Interviewer: The target is a bacterial SRPBCC family protein. What sort of surface does the binder cover?

Designer: A largely hydrophobic patch, formed by helices and neighbouring strands and edged by loops bearing arginines. Every binding verdict here comes from a prediction of the interface, so structures and outcomes alike are computed, not measured.

Interviewer: The target sequence is: MHAAKLTKNCIWQEYIFQLYLLRNISSFSVRYTTEVIINLSRIRVIELFDSVSDLERWQPGLKSHRVISGVAGREGCRTELVYEARNGDLVMTETVTKRNFPDEYHTLYESRGVTNQMFNHFSEPEAGRTRWQTVNVFRFRGLMALMAPLMKTAFRKNTLLNMERFKSYAESSTNHL

The starting binder, 63 residues with three helices, is: MPPPTSSLEDYLKELIEIKEEVDEGGSITEEQKERLRRVLREMIENHGNEGAQDFLRFFDFVQ

How do they meet?

Designer: Mostly through the binder's helix 3, whose F55, F58, F59, F61 and V62 cover the patch. Helix 1 lies along target M147, P149 and L150, and helix 2 reaches target R86. Mutations always name binder residues, and the partners they touch belong to the target. The best design so far is the template.

Interviewer: Take L8A, I16L and F55Y. Binder L8 and I16, in helix 1, have no lasting partners, while F55 rests on M144, M147 and M151. Is the mutant likely to gain or lose affinity?

Designer: Likely neither; predicted affinity holds. Y55 keeps those methionines and hydrogen-bonds to the M147 backbone, and L16 reaches target Y15. The additions bring no evident net benefit, so the template stays.

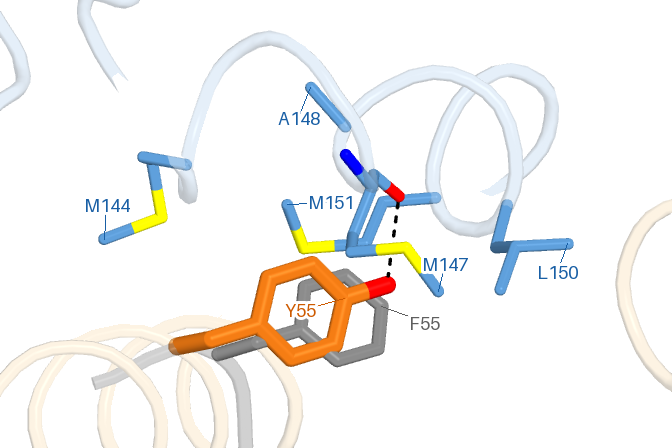
F55Y near target M144, M147 and M151, with the old side chain gray, the new one orange and target residues blue. Only one of the repeated predictions is pictured each time, with dashes for its possible hydrogen bonds; the description keeps to bonds found in a majority of the models.

Interviewer: Now E9L and E50K. E9, in helix 1, sits near the similarly charged target E14, and E50, in helix 3, forms a salt bridge with R112. Does this weaken or strengthen the association?

Designer: Neither, by prediction. L9 meets target I16, binder M43 meets target F17, and K50 only grazes R112. Either the lost bridge matters little or the gains offset it.

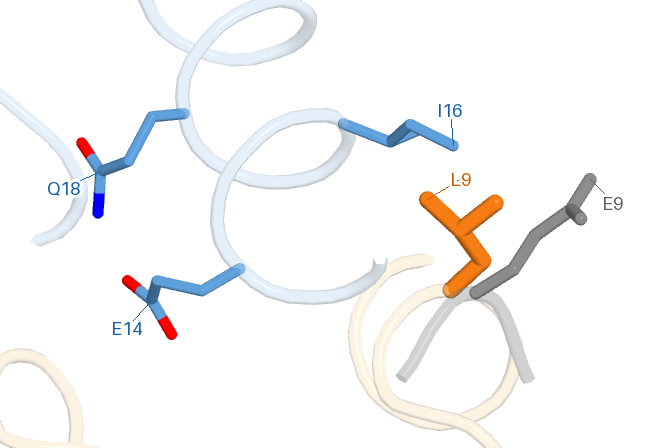
E9L beside target E14, I16 and Q18.

Interviewer: Would E9I with D54F bind any differently? E9 neighbours E14, and D54, in helix 3, lies against R112 in a salt bridge.

Designer: Yes, far more weakly in the prediction, with no reliable placement. Since position 9 accepted leucine, I suspect D54F, which replaces the arginine's charge partner with a bulky ring.

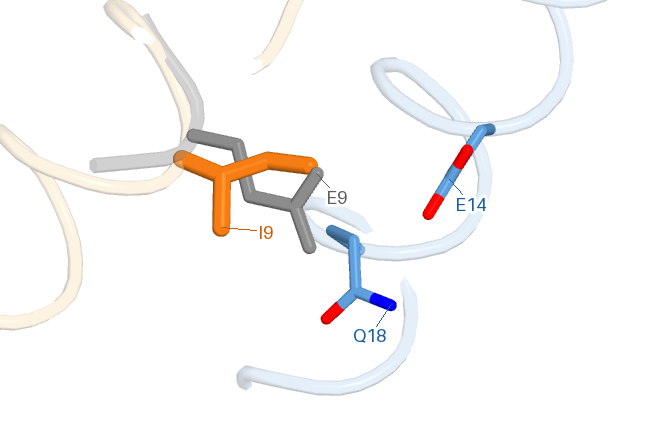
E9I overlaid on the earlier pose, near target E14 and Q18.

Interviewer: What about F55L alone, replacing the ring against M144, M147 and M151? Affinity gained or lost?

Designer: Likely gained, and this becomes the template. L55 keeps M144 and M147 and trades M151 for L143. A smaller aliphatic side chain probably fits this methionine-rich surface more comfortably than a flat ring.

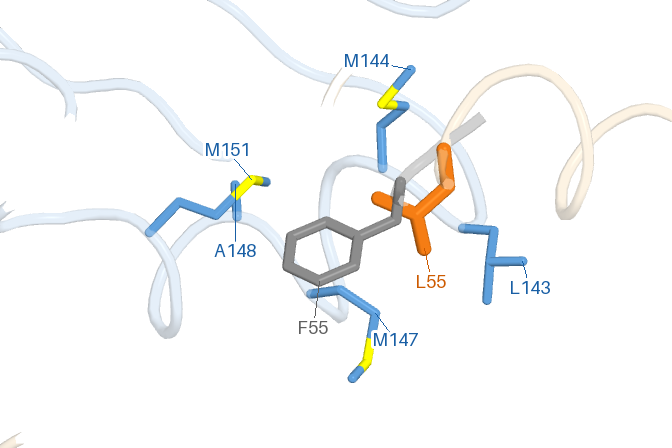
F55L among target L143, M144, M147 and M151.

Interviewer: Next are E17V, M43V and D60M. Binder E17 has no regular partner, M43 in helix 2 brushes L143, and D60 in helix 3 touches R86 and hydrogen-bonds to N87. What happens to the association?

Designer: It is predicted to weaken greatly, and the pose becomes uncertain. Methionine cannot replace aspartate's polar grip on that loop, and valines suit helices poorly. Either could be responsible.

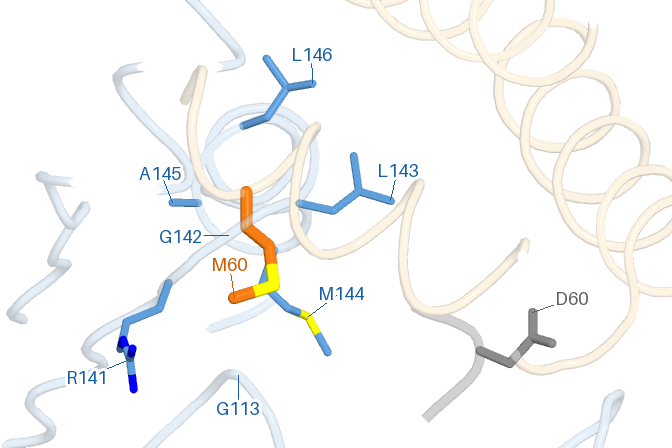
D60M overlaid on the earlier pose, with target G113 and R141 through L146.

Interviewer: Would K19G with F61Y change binding? K19, in helix 1, lies over P149 and L150, and F61 over the strand residues Y83, L90 and M92.

Designer: Yes, modelled binding is far weaker, without a trustworthy pose. Glycine removes a contacting side chain and tends to loosen helices, whereas tyrosine only adds a hydroxyl. That points toward K19G without proving it.

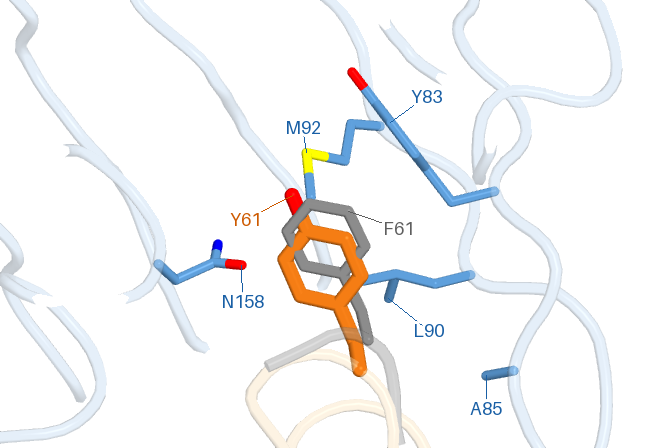
F61Y near target Y83, A85, L90, M92 and N158.

Interviewer: Consider L15D and R37L. L15, in helix 1, touches M147, and R37, in helix 2, lies against R86 despite their shared charge. Gain or loss?

Designer: A large predicted loss of affinity, with no dependable arrangement. Putting a carboxylate against methionine is probably costly, though R37L may contribute.

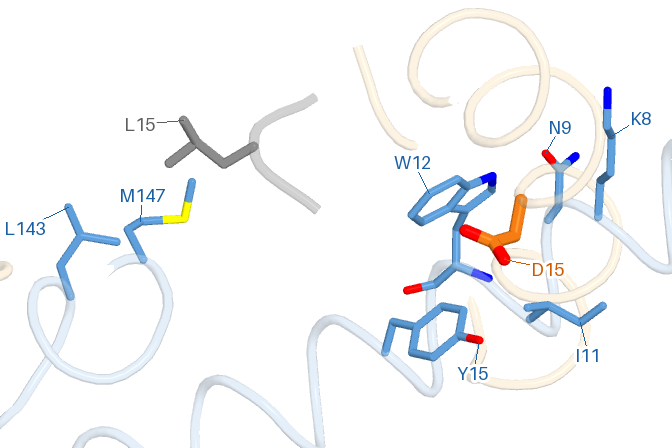
L15D overlaid on the earlier pose, near target W12, Y15, L143 and M147.

Interviewer: Does F61W, enlarging the ring on Y83, L90 and M92, weaken or strengthen the association?

Designer: It is expected to do neither. Tryptophan keeps the same partners, while binder V62 loses M151. The site apparently has room for a bigger ring without rewarding it.

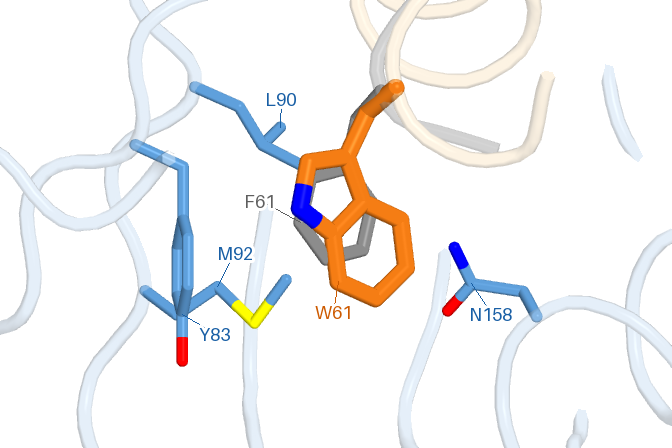
F61W against target Y83, L90, M92 and N158.

Interviewer: Take K13H, E17I and E50T. Binder K13 and E17, in helix 1, lack stable partners, and E50 pairs with R112. Any difference in binding?

Designer: Essentially none is predicted. H13 and I17 stay unengaged, and T50 scarcely reaches R112. Losing that salt bridge again suggests it is dispensable.

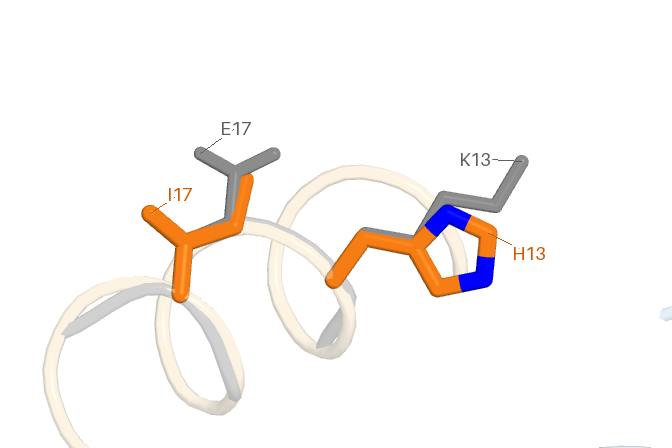
K13H and E17I, with the old binder overlaid on the new pose and no target residue close enough to draw.

Interviewer: Now E50D and F58K. E50 has that bridge, and F58 nestles among V114, F138, F140, M144 and F155, alongside M151. Does affinity rise or fall?

Designer: Predicted affinity falls sharply, and no convincing pose emerges. Position 50 has tolerated bigger changes, so the likely cause is lysine bringing a charge into a hydrophobic pocket.

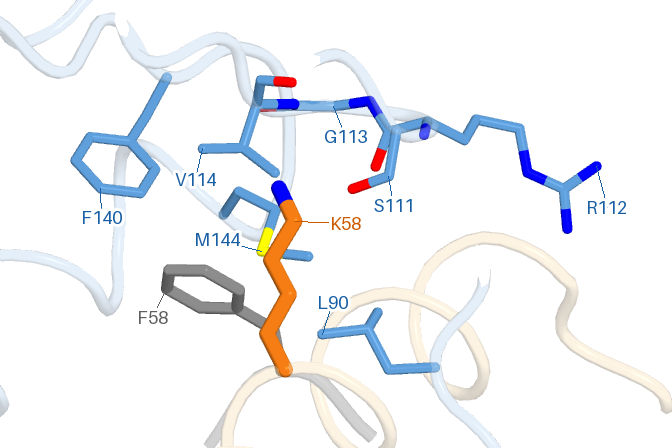
F58K overlaid on the earlier pose, near target L90, V114, F140 and M144.

Interviewer: R41E and M43L are in helix 2, where R41 skims N87 and M43 skims L143. Weaker or stronger association?

Designer: Weaker, as modelled. E41 still skims N87, but L43 loses touch. Binder E34 loses its salt bridge to R86 and F58 loses M151, while new contacts appear elsewhere, including binder I28 with M151. The binder may sit a little differently, though the local contacts don't explain why.

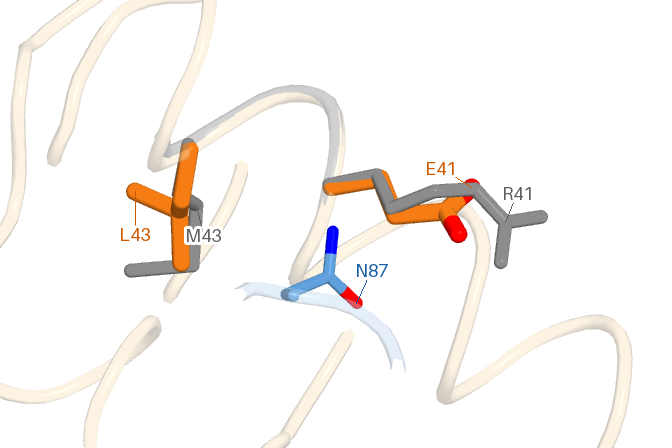
R41E and M43L near target N87, with the old binder overlaid on the new pose.

Interviewer: Would R57Y with F59I bind differently? In helix 3, R57 lightly brushes A85 and the stretch from N87 to L90, and F59 touches M151.

Designer: Yes, much more weakly by prediction, with the placement unresolved. Isoleucine may not fill the space F59 leaves, or tyrosine may crowd the strand. This pair can't separate the two.

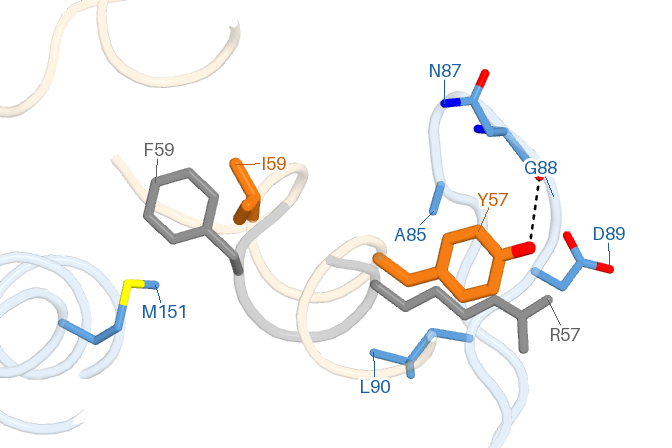
R57Y and F59I with target A85, N87 through L90, and M151.

Interviewer: And V22E with L55I? V22, in helix 1, touches L150, and L55 touches L143, M144 and M147. Affinity up or down?

Designer: Likely down. Both keep their partners, but the E34 bridge goes, and F58 and V62 lose M151, even as F59 gains M147 and A148. A charge beside L150 could be unfavorable, or isoleucine's early branch could shift helix 3.

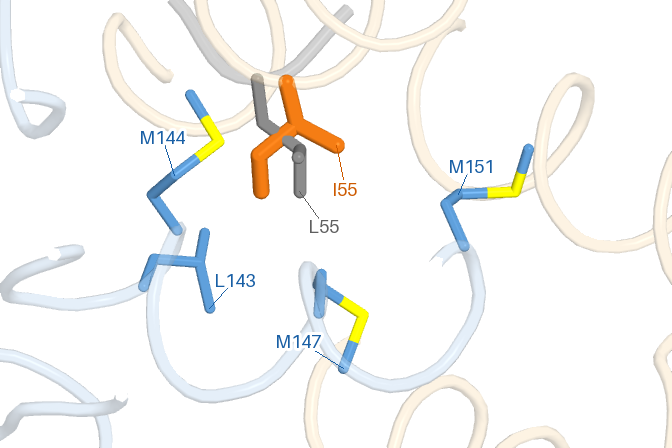
L55I among target L143, M144, M147 and M151.

Interviewer: Next, E20L and F61M. E20, in helix 1, has no consistent contact, and F61 covers Y83, L90 and M92. How does the association respond?

Designer: It weakens in the prediction, although L20 reaches E14 and M61 keeps the ring's partners. A flexible chain may cover those strands less well than an aromatic face, but E20L could share the blame.

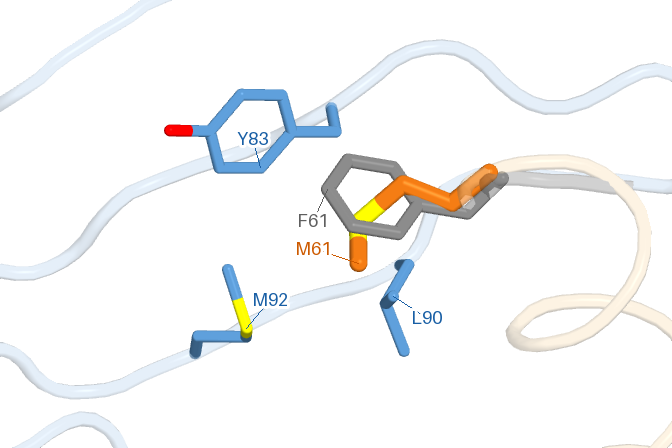
F61M against target Y83, L90 and M92.

Interviewer: Would D23V with R57I alter binding? D23, in helix 1, holds nothing steadily, and R57 only brushes the region around N87.

Designer: Yes, it is predicted to bind more strongly, and both mutations enter the template. I57 settles against G88 and L90, while V23 remains unengaged. K19 trades P149 for L146, hydrogen-bonding to its backbone, and F58 loses F138. A compact hydrophobe probably suits L90 better than arginine does, though neither mutation is isolated.

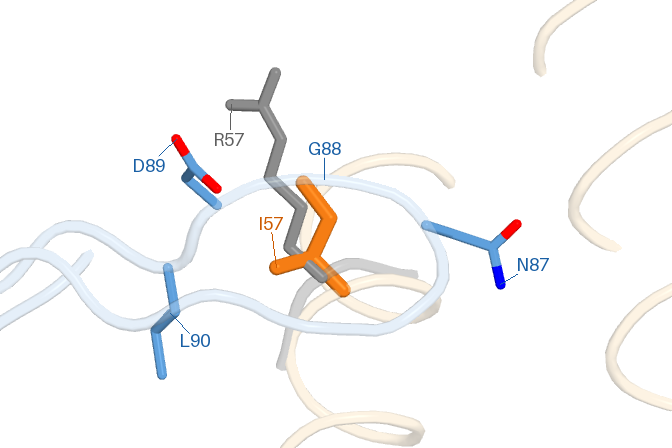
R57I beside target N87, G88, D89 and L90.

Interviewer: Consider E34N, L56Y and F61L. E34, in helix 2, bridges to R86, L56 touches N87, and F61 spans Y83, L90 and M92. Is affinity gained or lost?

Designer: Likely lost. N34 lets go of R86, although D60 now bridges to it, and Y56 stays on N87. L61 touches A85 and L90 but gives up Y83 and M92. That fits a preference for a ring at 61, without singling it out.

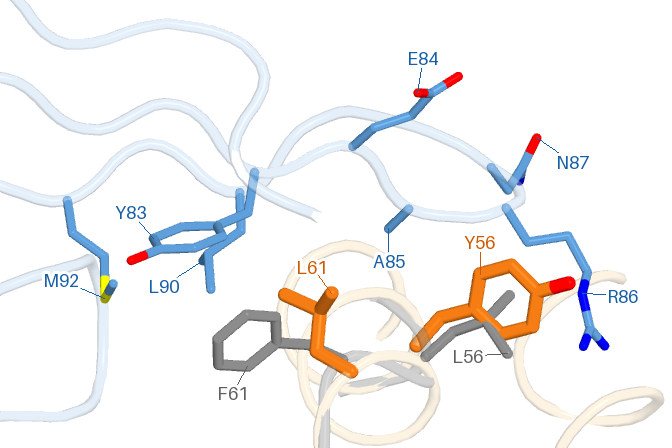
F61L and L56Y with target Y83 through N87, L90 and M92.

Interviewer: Now K13R and F61Y, changing the unengaged lysine and the ring on Y83, L90 and M92. Does the association weaken or strengthen?

Designer: It strengthens, by prediction, and both are carried forward. Y61 keeps those partners, R13 grazes target F17, and K19 shifts back toward P149. The contacts don't clearly explain the gain. With tyrosine accepted here, K19G looks still more likely to be behind the earlier collapse.

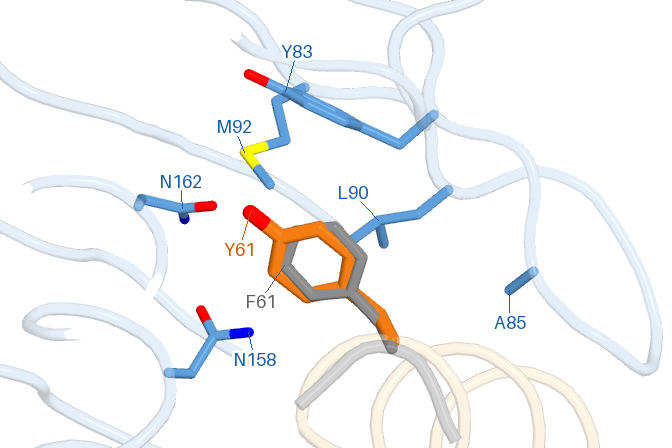
F61Y near target Y83, L90, M92, N158 and N162.

Interviewer: Would E24A make a difference? E24, in helix 1, has no persistent partner.

Designer: Essentially none to predicted binding. Alanine is equally unengaged, so this position probably matters little, and the template keeps E24.

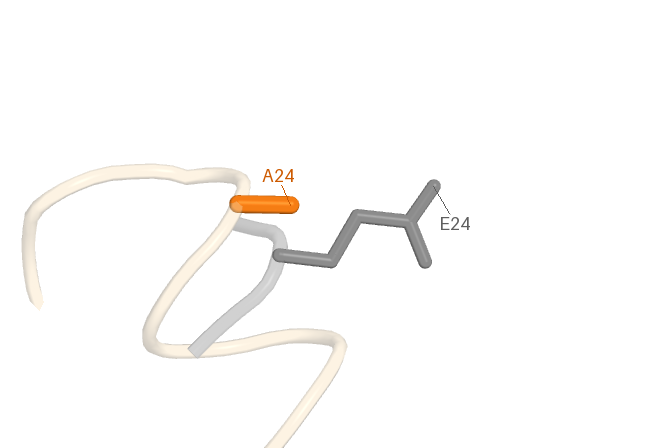
E24A, with no target residue close enough to draw.

Interviewer: Take E9A, K19R and G51P. E9 sits near E14 and touches target F17. K19 touches M147 and P149 and hydrogen-bonds to the L146 backbone. G51, early in helix 3, grazes L143. Gain or loss of affinity?

Designer: A likely gain, and all three join the template. A9 touches E14 without charge repulsion, R19 keeps lysine's contacts and also lies against L146, and P51 rests on L143. Proline may also steady the helix's first turn. Any of them could contribute.

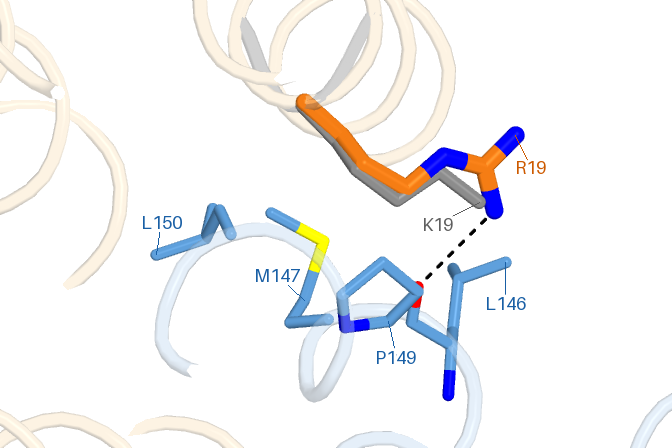
K19R near target L146, M147, P149 and L150, with the old binder overlaid on the new pose.

Interviewer: Which design comes out best overall?

Designer: That one, with E9A, K13R, K19R, D23V, G51P, F55L, R57I and F61Y. It is predicted to bind far better than the start, with a confidently modelled interface in which R13 also bridges to E14 and V23 touches P149.

Its sequence is: MPPPTSSLADYLRELIEIREEVVEGGSITEEQKERLRRVLREMIENHGNEPAQDLLIFFDYVQ

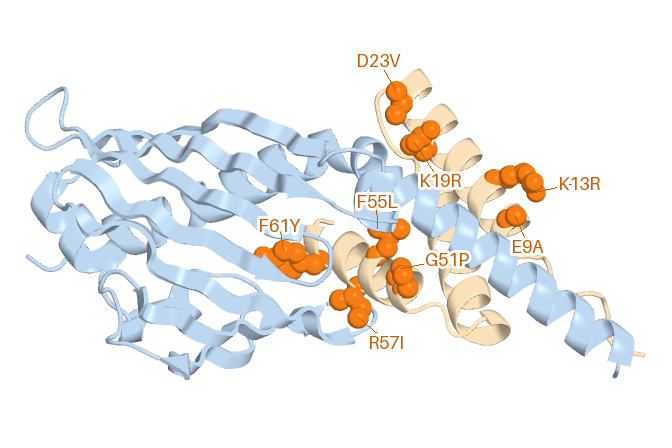
The final complex, with the target pale blue, the binder pale orange and side chains that differ from the start as orange spheres.

Interviewer: So what does this target want from a binder?

Designer: The predictions favor a hydrophobic helix 3 with well-matched shapes. That means phenylalanine at 58 in the pocket around V114, F140 and F155, leucine at 55 against L143, M144 and M147, and an aromatic at 61 over Y83, L90 and M92. I57 covers L90, P51 meets L143, and F59 and V62 cover M151. In helix 1, they favor hydrophobes at 15 and 22 and a long basic side chain at 19, reaching the L146 backbone.

At the rim, they favor keeping D54 for R112 and E34 and D60 for the R86 and N87 loop, with alanine at 9 and arginine at 13 facing E14. Positions 24 and 50 look forgiving. Only the leucine at 55 shows a gain on its own, so the other preferences are inferences. The predictions argue against charges at 15, 22 or 58, glycine at 19, nonaromatic replacements at 61, and exchanging the aspartates at 54 and 60 for hydrophobes.